# Minibinder variants against a Limnohabitans DUF4440 protein

The target is a DUF4440 domain-containing protein from unclassified Limnohabitans: MGGRGASLEHQNGMKNMSALIAEEQRRQAMLGGDIAALEALLSEGLVYVHSTGGRDTKTTYLKKLASGSLKYLTLSFEDLQVHAAGPGEMVTGRMSAEVIIGGQSKAIRSLFLTVWMPEPGADGQQVMRMLAYQGAPYPV

The starting minibinder is: ESKEIRAIVGYAGLFKEVKNSPEFQAAEKNGDDKEARRLVEARLKAHVKEKGIDRESAEVYSEVMMRQLKMNIMLAAQARAAQ

Every effect described here comes from rating a predicted interface, so structures and outcomes are computed, not measured.

## Round 1: R67G and M71L

With R67G and M71L in the starting design, the first template, computed binding goes down sharply. Binder position 67 nearly loses contact with target S67, while L71 keeps target G68 but trades S69, G102 and G103 for K71 and I100. The binder shifts, and its A12 leaves target I35 as its L75 and Q78 lose target G103.

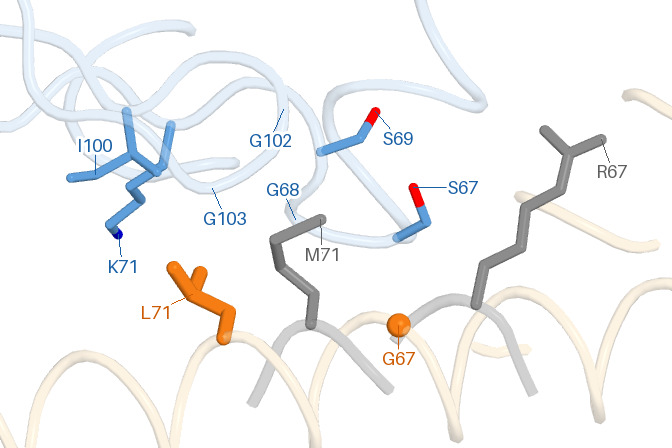
M71L and R67G, with old side chains in gray, new in orange, and target S67, G68, S69, K71, I100, G102 and G103 in blue. In every panel, a dashed line is a polar contact in that particular model; some don't hold up in repeat predictions, and the text doesn't count them.

## Round 2: E1M and M71L

Pairing E1M with M71L is predicted to diminish binding greatly. In the template, E1 only grazes target E44 and T59, while M71 lies against target G68, S69, G102 and G103. The variant cannot be placed reliably, so its contacts offer no explanation.

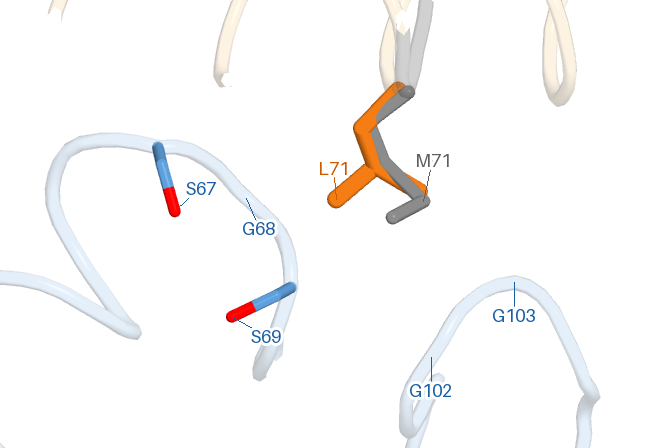
M71L laid onto the template's pose, near target S67, G68, S69, G102 and G103.

## Round 3: M71L

M71L alone makes the modelled interaction weaker. The leucine, in helix 4, retains only target G68, and binder Q78 loses its hydrogen bond to the backbone of target G103. In this template, the longer, more flexible methionine may follow the glycine-rich surface more easily.

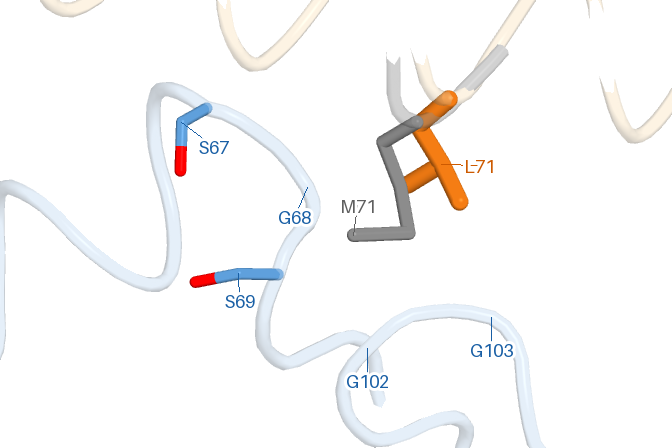
M71L beside target S67, G68, S69, G102 and G103.

## Round 4: A12E and Q78I

The predicted effect of A12E with Q78I is strongly negative, and no dependable pose emerges. A12E puts a charge where a small methyl group meets hydrophobic target I35. Q78I removes the amide that bonds to the backbone of target G103. Either could be responsible.

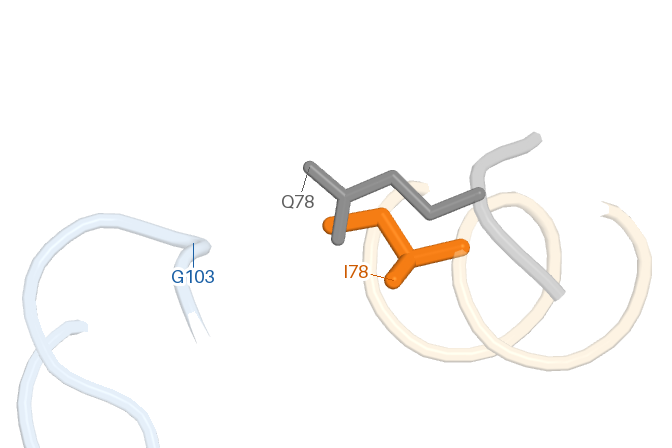
Q78I overlaid on the template's pose, with target G103.

## Round 5: I5R

The modelled interface deteriorates badly with I5R. The template's I5, in helix 1, rests against target K58 and T59. The variant's placement is uncertain, but a long, positive arginine plausibly fits poorly in a close contact beside a lysine.

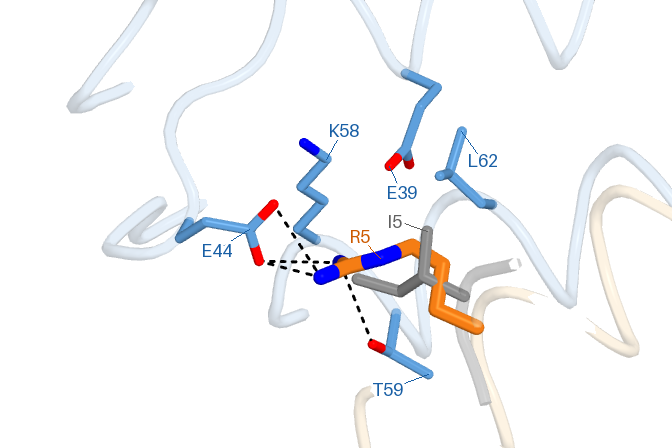
I5R with target E39, E44, K58, T59 and L62.

## Round 6: M71S and L75V

M71S and L75V together send computed binding far down, leaving no trustworthy pose. Both shorten helix 4 side chains: M71 covers the target's surface around G68 and G102, and L75 reaches target I100 and G103. Lost nonpolar contact is a likely cause.

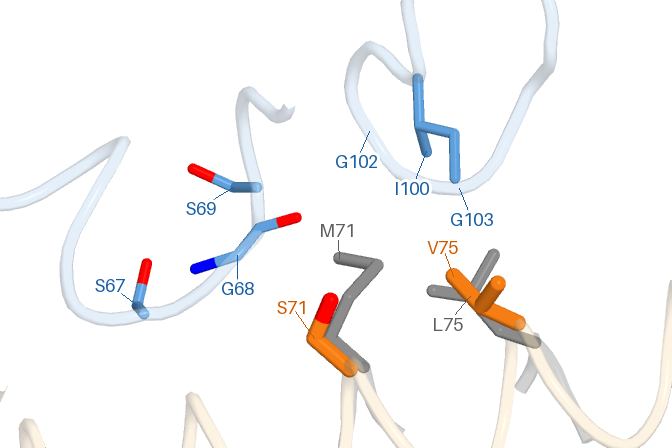
M71S and L75V laid onto the template's pose, with target S67, G68, S69, I100, G102 and G103.

## Round 7: A76R and Q78L

With A76R and Q78L, the modelled interaction gets much weaker, and the binder's position is unresolved. Binder A76 has no consistent target partner, whereas Q78 makes a hydrogen bond to target G103 that a leucine side chain cannot. That loss may matter, though the added arginine could also contribute.

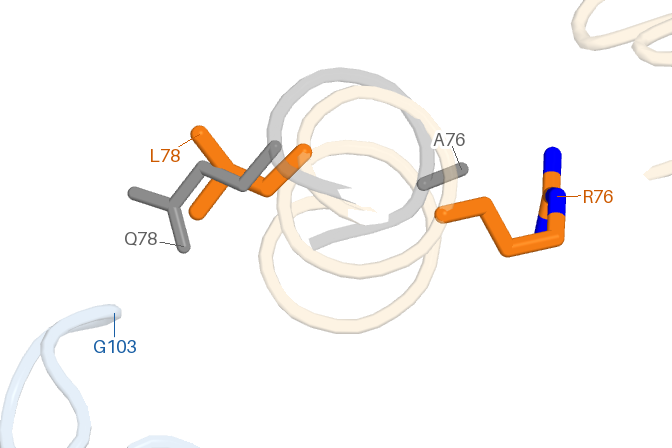
Q78L and A76R superimposed on the template's pose, with target G103.

## Round 8: E63D and M74Q

E63D plus M74Q has a large negative predicted effect. The first shortens the binder's salt-bridge partner for target K63, and the second makes a side chain lying against target G103 more polar. Without a reliable pose or single changes, their shares remain unknown.

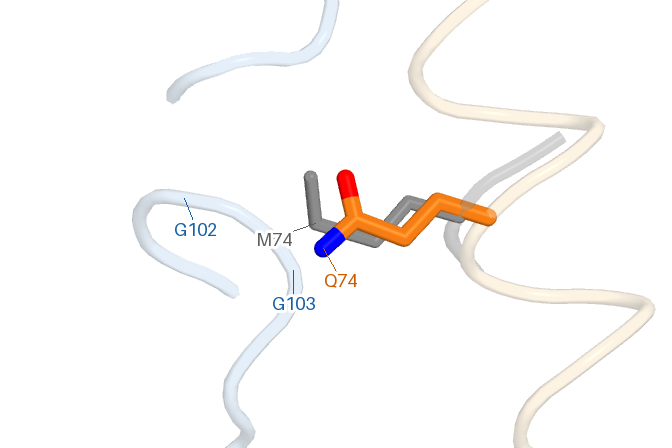
M74Q next to target G102 and G103.

## Round 9: E1M and Y11A

E1M and Y11A are predicted to boost binding, and this variant becomes the template. Where binder E1 only brushes target E44 and T59, M1 settles against target E39. Binder Y11 has marginal contact with target A66, and A11 has no steady partner.

Elsewhere, binder Q68 gains hydrogen bonds to the backbone of target S67 and G68, while binder V64, M71 and L75 give up some packing. Removing a negative charge near target E39 and E44 may help, as may shedding a bulky ring, but neither change is tested alone.

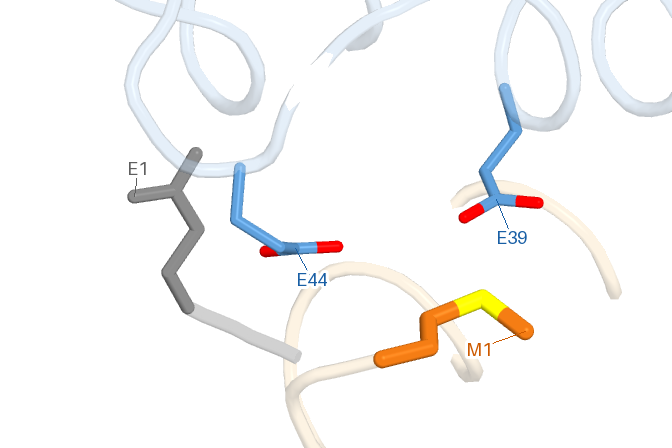
E1M near target E39 and E44, with the previous binder laid onto the new pose.

## Round 10: E4N and I8V

Computed binding drops steeply with E4N and I8V, and the binder has no well-defined placement. Asparagine lacks the charge for binder E4's salt bridge to target K63, and valine trims the side chain that sits on target L62 and K63. Both could loosen helix 1's hold on this helical part of the target.

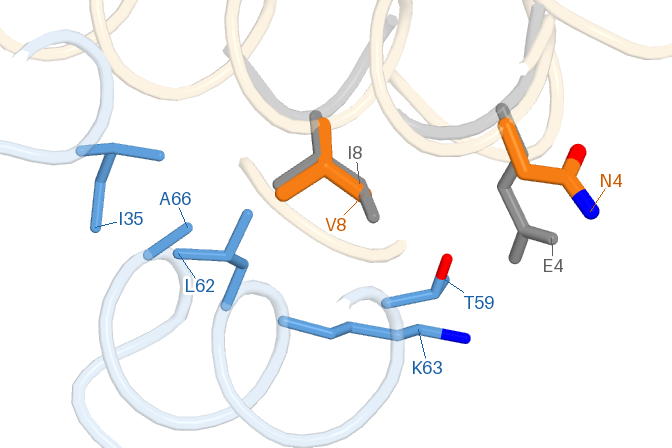
I8V and E4N with target I35, T59, L62, K63 and A66.

## Round 11: R67G

The modelled interface improves with R67G, which is carried forward. The arginine's contact with target S67 all but disappears. Neighboring binder Q68 now lies against target A66 and bonds to the backbone of L65 and A66 instead of G68, while binder M71 leaves target G103.

Removing the long side chain may let Q68 seat better. The same change is part of the large loss in round 1, so its value seems to depend on the surrounding sequence.

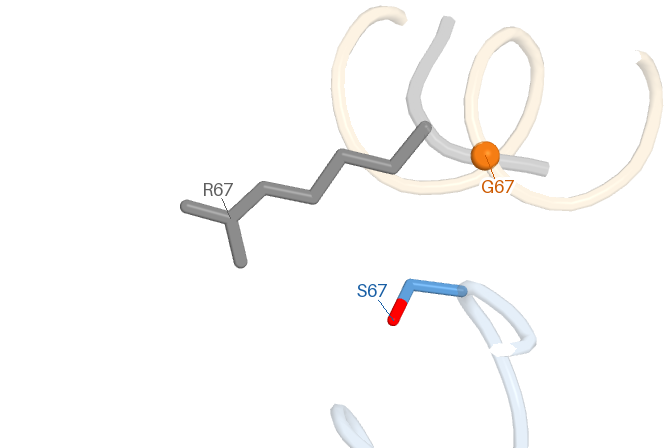
R67G beside target S67.

## Round 12: E4D and V9R

E4D with V9R is predicted to diminish binding severely. The shorter D4 loses the salt bridge to target K63 and hardly reaches T59. Binder R9 keeps valine's contacts with target A36 and E39 and adds a salt bridge to E39, but binder A12 comes off target I35. The new charge pair apparently cannot make up for the losses along helix 1.

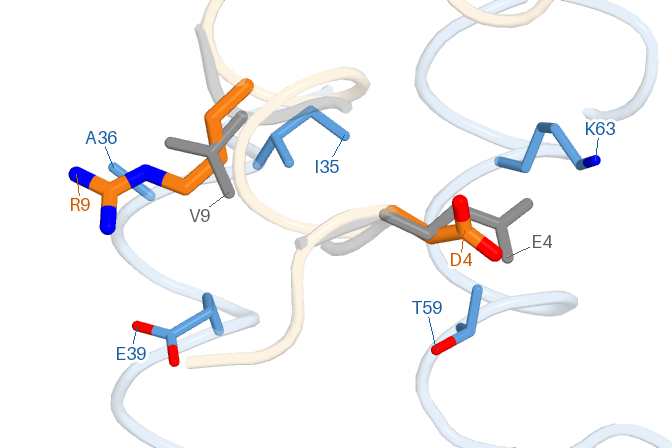
V9R and E4D with target I35, A36, E39, T59 and K63.

## Round 13: I5T and M71L

With I5T and M71L, the modelled interaction gets stronger, and both enter the template. Binder T5 exchanges isoleucine's packing against target E39, K58 and T59 for a hydrogen bond to T59. L71 keeps methionine's contacts with target K71 and I100 and adds G68, and the backbone of binder M1 gains a hydrogen bond to target E44.

Since M71L alone is unfavorable in round 3, it is tempting to credit the threonine. However, binder position 71 now faces different target residues, which may suit leucine, so the gain belongs to the pair.

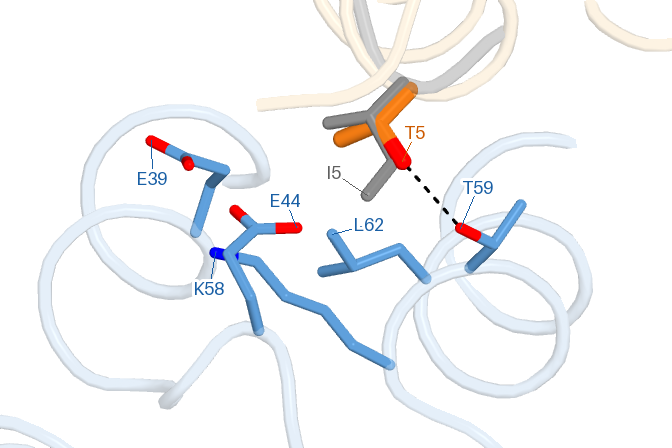
I5T among target E39, E44, K58, T59 and L62.

## Round 14: Q68L and L75M

Q68L and L75M make the modelled interface deteriorate sharply. Binder L68 still touches target A66 and S67 and keeps the main-chain hydrogen bond with S67, but glutamine's side-chain bonds to the backbone of L65 and A66 are gone. Binder M75 meets target I100 just as leucine does, which makes the missing amide the likelier cause.

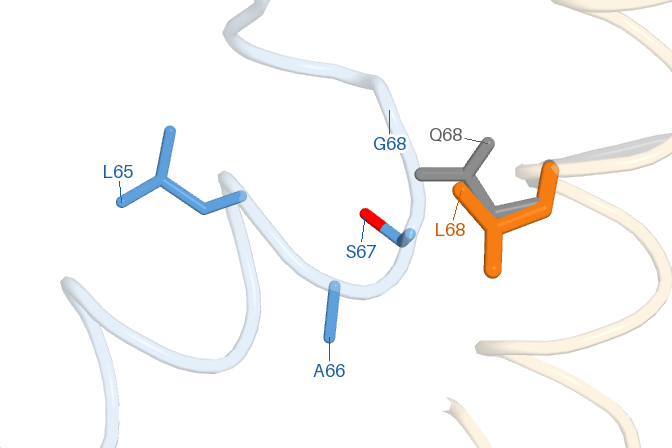
Q68L with target L65, A66, S67 and G68.

## Round 15: Q68M

On its own, Q68M has a strongly negative predicted effect. Methionine also preserves the packing and the main-chain bond while losing the hydrogen bonds to target L65 and A66. Binder M1's bond to target E44 goes too. This single change supports the inference that the exposed target backbone needs a polar partner, which similar bulk cannot replace.

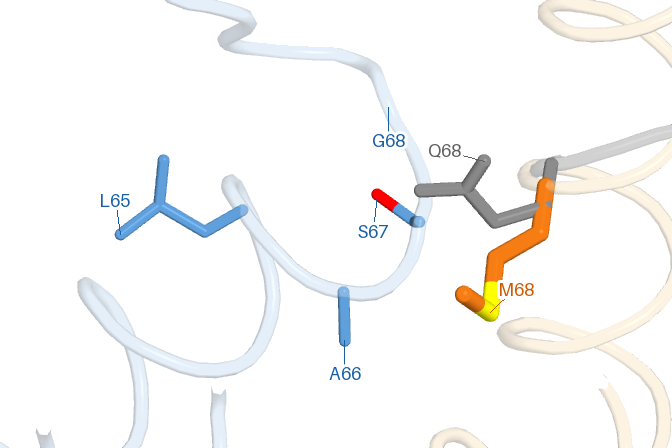
Q68M with target L65, A66, S67 and G68.

## Round 16: E63D and L71K

Under E63D and L71K, computed binding goes down heavily. Binder D63 keeps a salt bridge with target K63 but no longer packs against it, and binder E4 loses its own bridge to that lysine. The binder's new K71 gives up target I100 and sits close to the target's K71. Charge repulsion and a poorer grip on target K63 may both contribute.

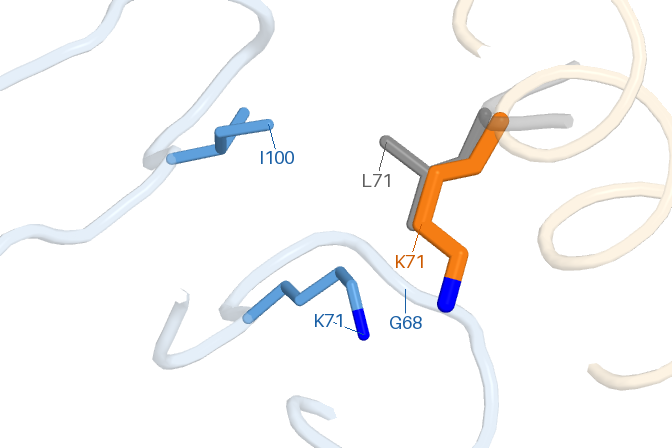
Binder change L71K with target G68, K71 and I100.

## Round 17: E4R and A12G

The modelled interaction becomes far weaker with E4R and A12G. Binder R4 still touches target T59, but places a positive charge beside target K63 in place of a salt bridge. G12 has no side chain to offer target I35, and binder M1 loses its bond to target E44. Both changes plausibly cost something.

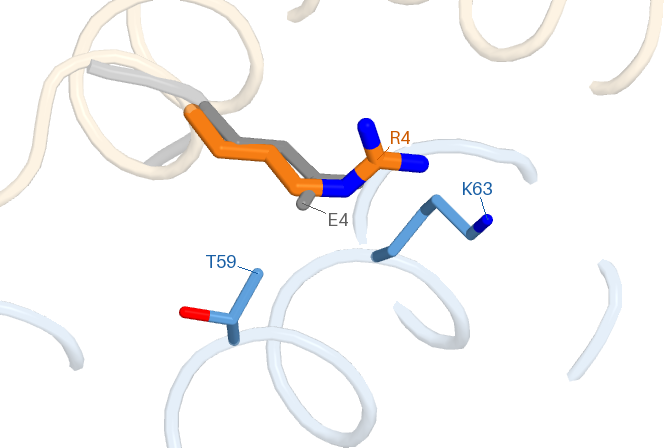
E4R beside target T59 and K63.

## The final design and what this target wants

The best design overall is the template from round 13, with far stronger predicted binding than the start and a confidently modelled interface. It carries E1M, I5T, Y11A, R67G and M71L: MSKETRAIVGAAGLFKEVKNSPEFQAAEKNGDDKEARRLVEARLKAHVKEKGIDRESAEVYSEVMMGQLKLNIMLAAQARAAQ

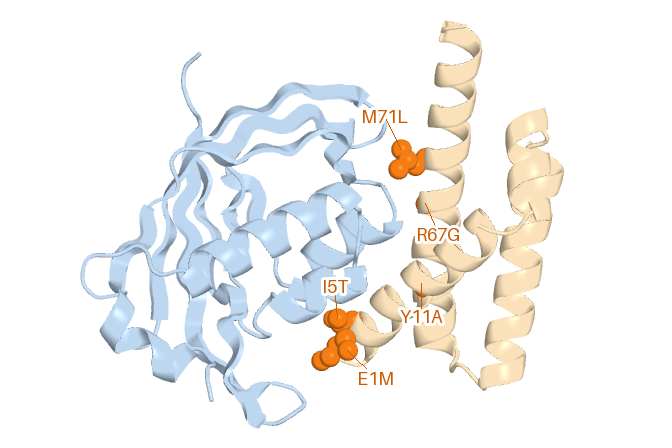
The whole final complex, with the target in pale blue, the binder in pale orange, and side chains that differ from the start as orange spheres.

The predictions favor an interface carried by binder helices 1 and 4. On helix 1, they favor glutamate at position 4, long enough to reach target K63, and a compact residue at 5, where threonine can bond to target T59. Nonpolar I8 covers target L62 and K63, V9 meets target A36 and E39, and small A12 fits against target I35. The best design also has uncharged methionine at position 1, beside acidic target E39 and E44.

On helix 4, the clearest preference is for glutamine at 68, bonding to the backbone of target L65 and A66. Binder E63 joins E4 around target K63, V64 rests on target A66, and nonpolar L71, M74 and L75 gather at target I100. Small residues at binder positions 11 and 67 accompany the better designs, although G67, like L71, appears to depend on its context.

The predictions argue against nonpolar replacements for binder Q68 and against arginine at position 5. On the less certain evidence of paired changes, they also disfavor positive charge facing target K63 or K71, shorter acids at binder positions 4 and 63, a charge or glycine at 12, and trimming the nonpolar side chains at 8 and 75.